Reshaping a minibinder against a FAS1-like dehydratase domain

The target, from a Bacillus vallismortis FAS1-like dehydratase domain-containing protein: MKLVPGMKTAPFCIEVTREAVKRFAKCVYFHNDTEDDTIVPPTLPITFWNEVKIDWLSKFSKPVIHGKQSFFYQQPILVGKVYTCTITLKKITEKQGKRGRMLILDHELEGRQGESLHFTSSTTLIVYP

The starting binder, 63 residues long: DEEEDLSMFVRLFRNNLRAMGRAEGEDPEKGAEKVSKEAEKKLLNGKSKSVTFDFMKYIEDFQ

This is the structural model for those sequences.
């Protein structure tokens, strides 16, 4: 299958639970010294990739490399809320690297409640076709 | 350490945080914590509405 900019997942729902937040915070060294259980690691959207099949990535048998990651907030992510998310392949760059031809895949994840955009994240993945 | 089954994306991100910490001459876990806290502090304190992690310089093919 050929990769085309604009490829997009179906919408998928993410419920933000205390358990998921606690588990992720441990993995990424987020220390919550307060008793405020509503403090969510701002890097949490990394975990949302687990909840959807990315059709254009399933074809690569080699390990994926994580090159860049950004998070942008219009409103914070809150425990107990459900967000409707999509992931879009925004840009494809081909480059010759030391180990052969590689593709640099820029993605955008959007998180919404209704029509309101609450956050986005940009993810750059590198694959060797 | 723990046999917790991490997803690929979480594992990739965690490993890159450790690589950033190691590059600063720290123990990987302590360095990763420092990098993570600095980035999250910017967002939580309202200094910025965004945070970016650039892992490119830790990738051999980009050096």
């Amino acid at each position: 299958m050929k990769l085309v900019p604009g490829m997009k997942t179906a919408p998928f729902c993410i419920e933000v639970t205390r358990e998921a937040v606690k588990r992720f915070a441990k993995c990424v060294y987020f220390h919550n010294d307060t008793e405020d259980d509503t403090i969510v690691p701002p890097t949490l959207p990394i975990t949302f990739w687990n909840e959807v099949k990315i059709d254009w990535l399933s074809k690569f048998s080699k390990p994926v490399i994580h090159g860049k990651q950004s998070f942008f907030y219009q409103q914070p992510i809150l425990v107990g809320k459900v967000y409707t998310c999509t992931i879009t392949l925004k840009k494809i760059t081909e480059k010759q690297g030391k180990r052969g031809r590689m593709l640099i895949l820029d993605h955008e994840l959007e998180g919404r409640q209704g029509e309101s955009l609450h956050f986005t994240s940009s993810t750059t993945l590198i694959v060797y076709p | 350490d723990e046999e917790e089954d991490l997803s690929m994306f979480v594992r990739l991100f965690r490993n890159n945080l450790r690589a950033m910490g190691r590059a600063e001459g720290e123990d990987p876990e302590k360095g990763a914590e420092k990098v993570s806290k600095e980035a999250e502090k910017k967002l939580l304190n309202g200094k910025s509405k965004s945070v970016t992690f650039d892992f490119m310089k830790y990738i051999e093919d980009f050096q």

The binder's first helix lies across the target's Val28, Ile46 and Trp49, and its second passes Tyr29, Phe30 and Pro42. A short binder strand pairs with the target strand around Phe71, and the tail reaches Ile65 and Ile126. Every structure and outcome here is a computed prediction, with no assay behind it.

Each variant is compared with the parent sequence, the best design so far. Swaps always name binder residues.

Good or bad for predicted binding: Phe9Met with Glu24Leu? In the first helix, Phe9 rests on the target's Trp49 and Leu125, while Glu24 has no steady contact. Good, and this becomes the parent sequence. Met9 keeps both partners and adds the target's Ile46, while Leu24 makes no lasting contact. Flexible methionine may fit this hydrophobic patch better, though either swap could be responsible.

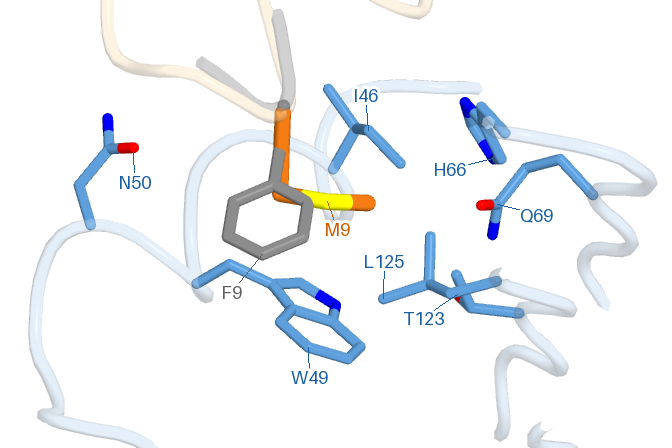
Phe9Met near the target's Ile46, Trp49 and Leu125, with the old side chain gray, the new one orange and target residues blue. Dashes in these pictures mark polar contacts in a single prediction; some don't hold up in repeat predictions, and the text doesn't count them.

Which direction does predicted binding move with Glu26Gly and Glu40Leu? Loop residue Glu26 has no steady partner, and Glu40, in the second helix, touches the target's Phe30. Upward, and both swaps carry forward. Leu40 covers the target's Phe30, Pro42 and Thr43, and the binder's Leu44 also reaches Pro42. Replacing a charge against this largely nonpolar surface plausibly helps, although Gly26, still without a partner, may contribute.

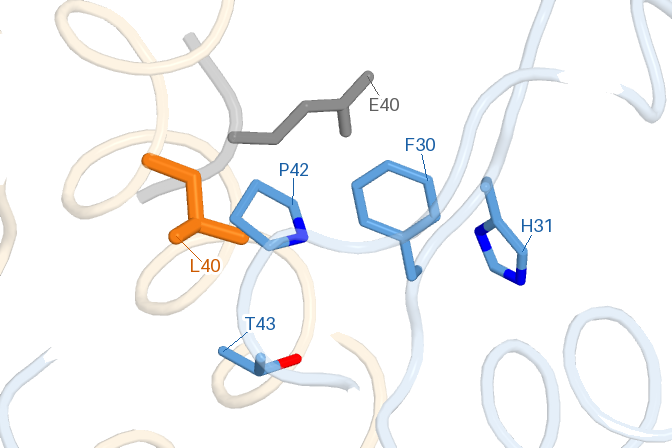
Glu40Leu beside the target's Phe30, Pro42 and Thr43.

Hypothetically, would Leu17Met and Thr52Gln make binding worse or better? Leu17, in the first helix, leans on the target's Val28; Thr52, in the strand, touches the target's Lys68 and hydrogen-bonds to its Ser70. Worse, the prediction says. Met17 loses Val28, and Gln52 only grazes the target strand. The longer side chains may fit these close contacts poorly.

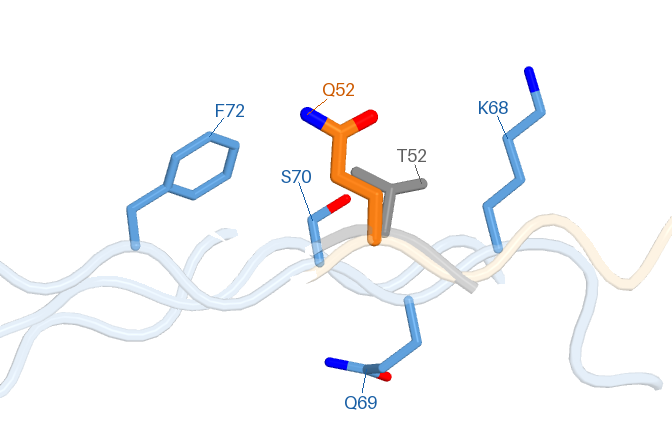
Thr52Gln beside the target's Lys68, Gln69, Ser70 and Phe72.

Does Glu38Ala, at a second-helix position with no steady target contact, compromise binding? No, predicted binding is about the same, and the parent sequence stays. Ala38 finds no partner either, so this charge seems dispensable.

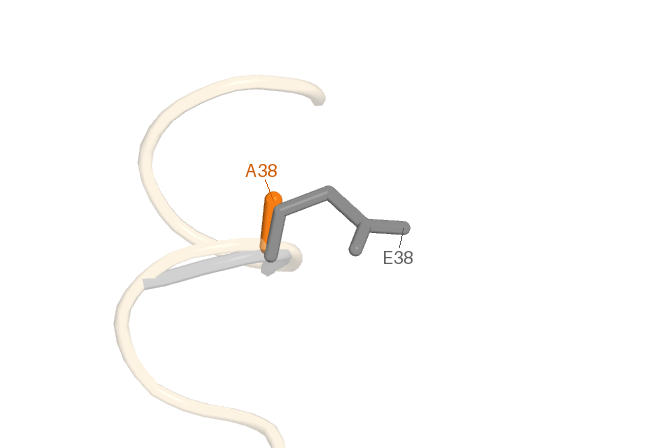
Glu38Ala, with no target residue close enough to draw.

Is Val51Tyr bad news for binding? Val51, in the strand, both packs against the target's Phe71 and hydrogen-bonds to its backbone. Yes, the prediction is very bad news. Tyr51 keeps the backbone bond but loses the packing, and the binder's Leu40 and Leu44 lose contacts too. The ring probably cannot fit where compact valine sits, disturbing the second helix.

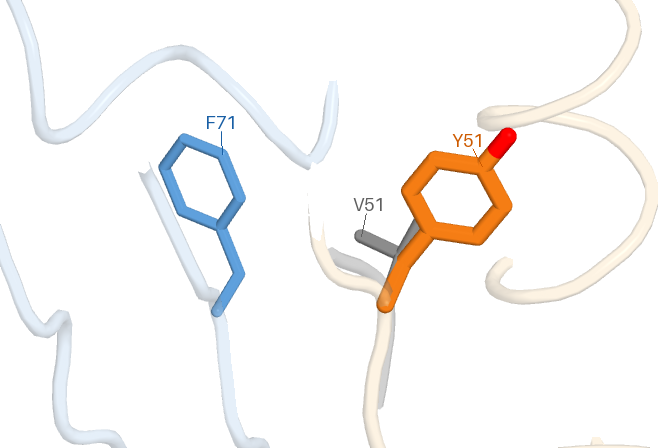
Val51Tyr next to the target's Phe71.

Could Met9Val and Ile59Ala cost the binder some grip? Met9 touches the target's Ile46, Trp49 and Leu125, and Ile59, in the tail, its Ile65. Yes, the predicted grip loosens greatly. Val9 falls short of Leu125, and Ala59 hardly meets Ile65. Both swaps shrink a hydrophobic side chain, and either could account for the loss.

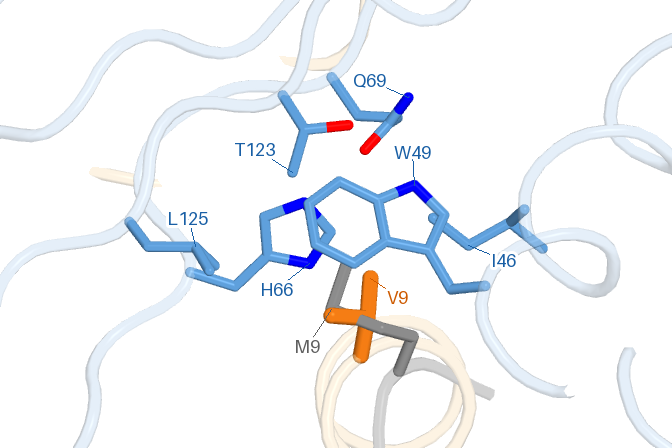
Met9Val among the target's Ile46, Trp49 and Leu125.

Good or bad for binding: Lys41Arg with Ile59Phe? Lys41, in the second helix, has no steady partner, and Ile59 rests on the target's Ile65. Bad, as modelled. Arg41 gains nothing, while Phe59 adds the target's Met102, Ile126 and Tyr128. However, the binder's Leu44 loses the target's Phe30 and Pro42. Extra packing at the tail may come at the second helix's expense.

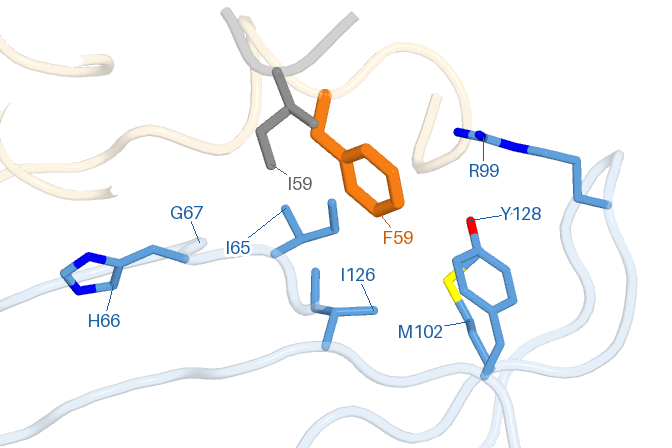
Ile59Phe near the target's Ile65, Met102, Ile126 and Tyr128.

Which way does binding move with Ala32Leu and Ser50Leu? Ala32, in the second helix, meets the target's Tyr29, and Ser50, in the strand, its Phe72. Sharply downward, by prediction. Both leucines keep those partners, but the binder's Arg14 stops packing on Tyr29, and its Leu40 and Leu44 lose contacts. Crowding at either position is a possible cause.

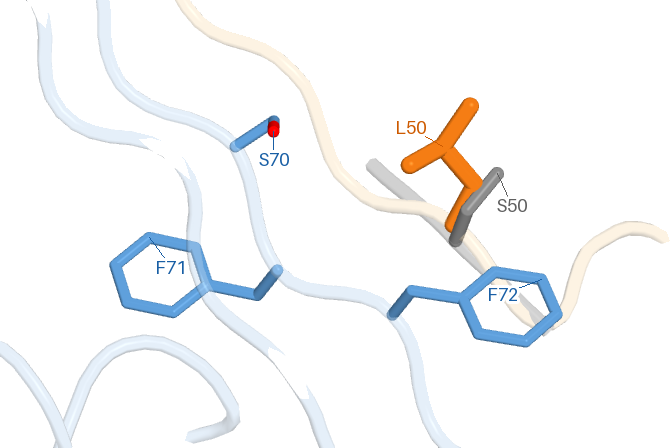
Ser50Leu beside the target's Ser70, Phe71 and Phe72.

Would Glu29Lys, where the second helix touches the target's Tyr29, make binding worse or better? Neither, in the prediction, so it is not kept. Lys29 still packs on the ring, suggesting that the sign of the charge matters little here.

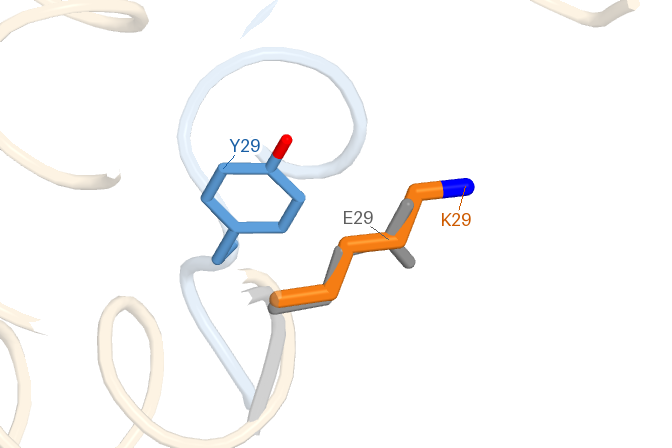
Glu29Lys against the target's Tyr29.

Does Leu12Tyr compromise binding? Leu12, in the first helix, lies on the target's Val64 and His66. No, predicted binding is essentially intact, and the parent sequence stands. Tyr12 touches the same pair, so there seems to be room for a ring but no reward for it.

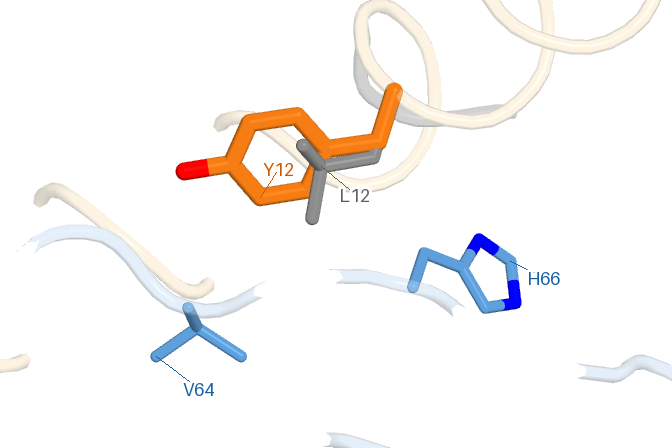
Leu12Tyr by the target's Val64 and His66.

Is Tyr58Leu, at a tail position with no steady target contact, bad news? No, it is good news for predicted binding, and this becomes the parent sequence. Leu58 has no partner either, but the binder's Asp61 now meets the target's Gly97 and hydrogen-bonds to its Lys98 backbone, and binder Asp54 reaches target Lys68. The benefit is probably indirect, through how the tail settles.

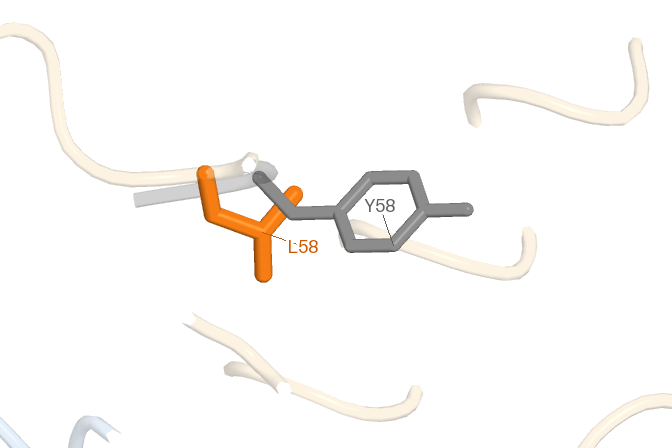
Tyr58Leu, with no target residue near enough to show.

Could Val51Phe and Phe53Leu weaken the grip? Both original strand residues pack on the target's Phe71, and Phe53 also on its Thr43. Yes, the modelled grip is far looser. The backbone hydrogen bonds survive, but both side chains lose their packing. A ring at position 51 again looks ill-fitting, though the missing ring at 53 may matter too.

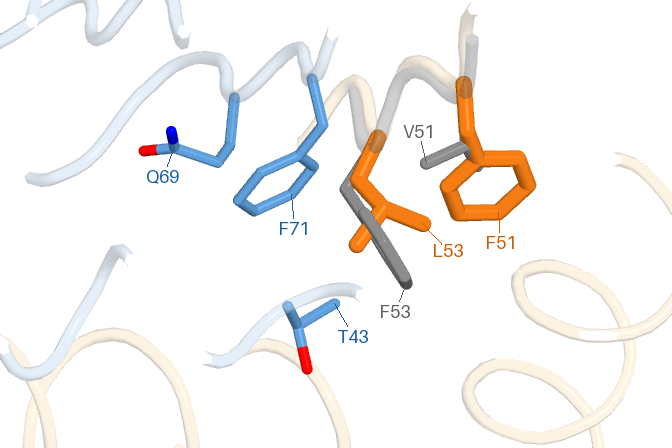
Val51Phe and Phe53Leu with the target's Thr43, Gln69 and Phe71.

Good or bad: Arg14Ser with Phe55Met? Arg14, in the first helix, hydrogen-bonds to the target's Cys27 backbone and Tyr29, also packing on that ring; Phe55, just past the strand, covers the target's His66 and Gly67. Bad for predicted binding. Ser14 keeps only the Cys27 bond, while Met55 retains its partners and adds the target's Lys68. Losing arginine's reach to Tyr29 is a plausible, unisolated cause.

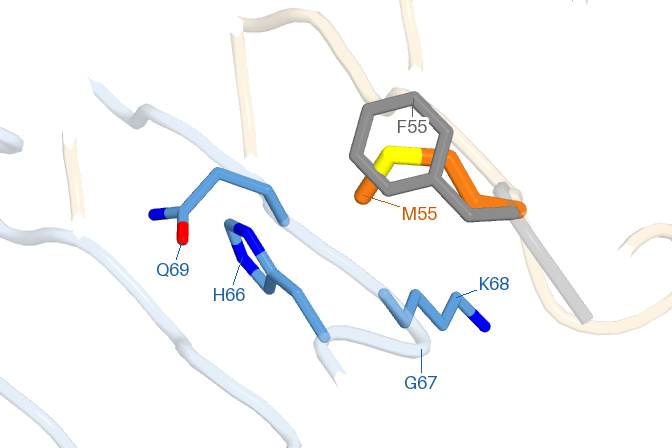
Phe55Met along the target's His66, Gly67 and Lys68.

Where does binding go with Leu6Val and Glu29Asp? Leu6, ahead of the first helix, touches the target's Cys27, and Glu29 its Tyr29. Predicted binding stays about flat, and neither swap is kept. Val6 moves to the target's Trp49 and Asn50, and Asp29 adds a hydrogen bond to Tyr29. Both positions appear accommodating.

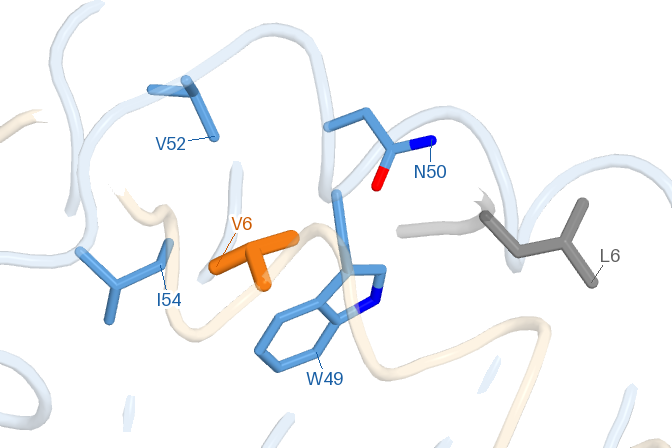
Leu6Val near the target's Trp49 and Asn50, with the old binder laid onto the new pose.

Would Glu33Ser, where the second helix touches the target's His31, make binding worse or better? Neither, as computed, so the parent sequence remains. Ser33 gives up His31 and only brushes the target's Tyr29, suggesting that the lost contact contributes little.

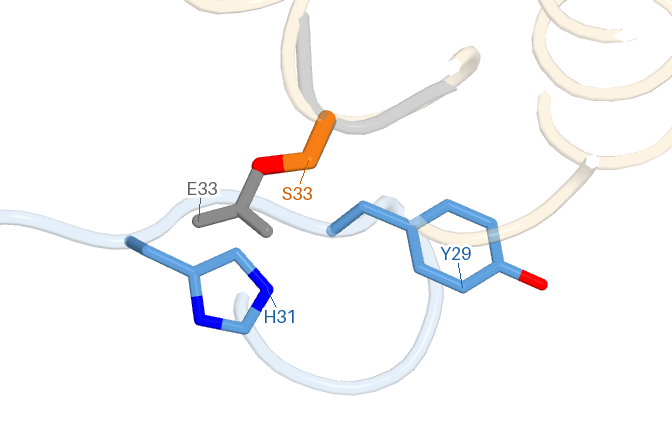
Glu33Ser near the target's Tyr29 and His31.

Do Met9Gln and Phe13Ser compromise binding? Met9 touches the target's Trp49, His66 and Leu125; Phe13, a helical turn along, sits among its Val28, Thr43, Ile46, His66 and Gln69. Yes, predicted binding is severely compromised. The binder can no longer be placed reliably, so no new contacts can be described. Making both residues polar probably removes a hydrophobic anchor, though their separate shares are unknown.

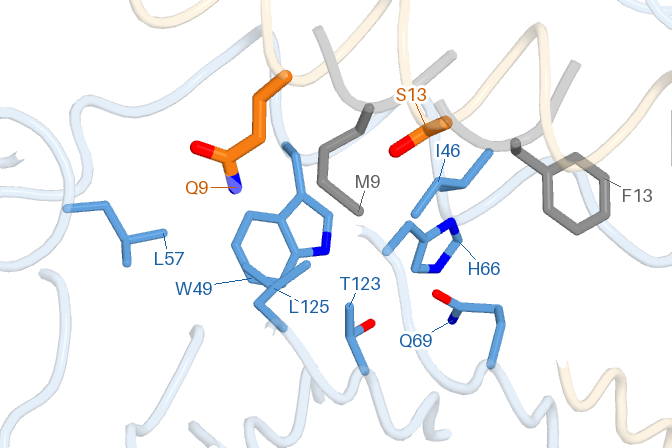
Met9Gln and Phe13Ser, drawn with the target's Ile46, Trp49, His66 and Leu125.

The best design carries Phe9Met, Glu24Leu, Glu26Gly, Glu40Leu and Tyr58Leu. It is predicted to bind far better than the start, with a confidently modelled interface.

Its sequence: DEEEDLSMMVRLFRNNLRAMGRALGGDPEKGAEKVSKEALKKLLNGKSKSVTFDFMKLIEDFQ

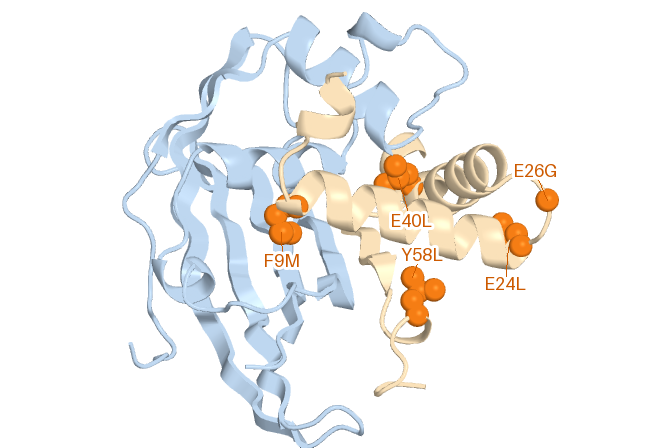
The whole final complex, target pale blue and binder pale orange, with side chains that differ from the start as orange spheres.

Against this target, the predictions favor substantial hydrophobic side chains on the binder's first helix: Met9 toward the target's Trp49 and Leu125, and Phe13 toward its Val28 and Ile46. They favor binder Leu40 over the target's Phe30 and Pro42, and a paired strand with compact Val51 and aromatic Phe53 against the target's Phe71. In the binder's tail, Leu58 is preferred to tyrosine.

With less certainty, since they change only in pairs, the binder's Arg14, Leu17, Thr52 and Ile59 are worth keeping, as are small residues at 32 and 50. Binder positions 6, 12, 29, 33 and 38 tolerate the swaps tried. The predictions argue against a ring at 51, against making 9 and 13 both polar, and against adding bulk merely to make more contacts.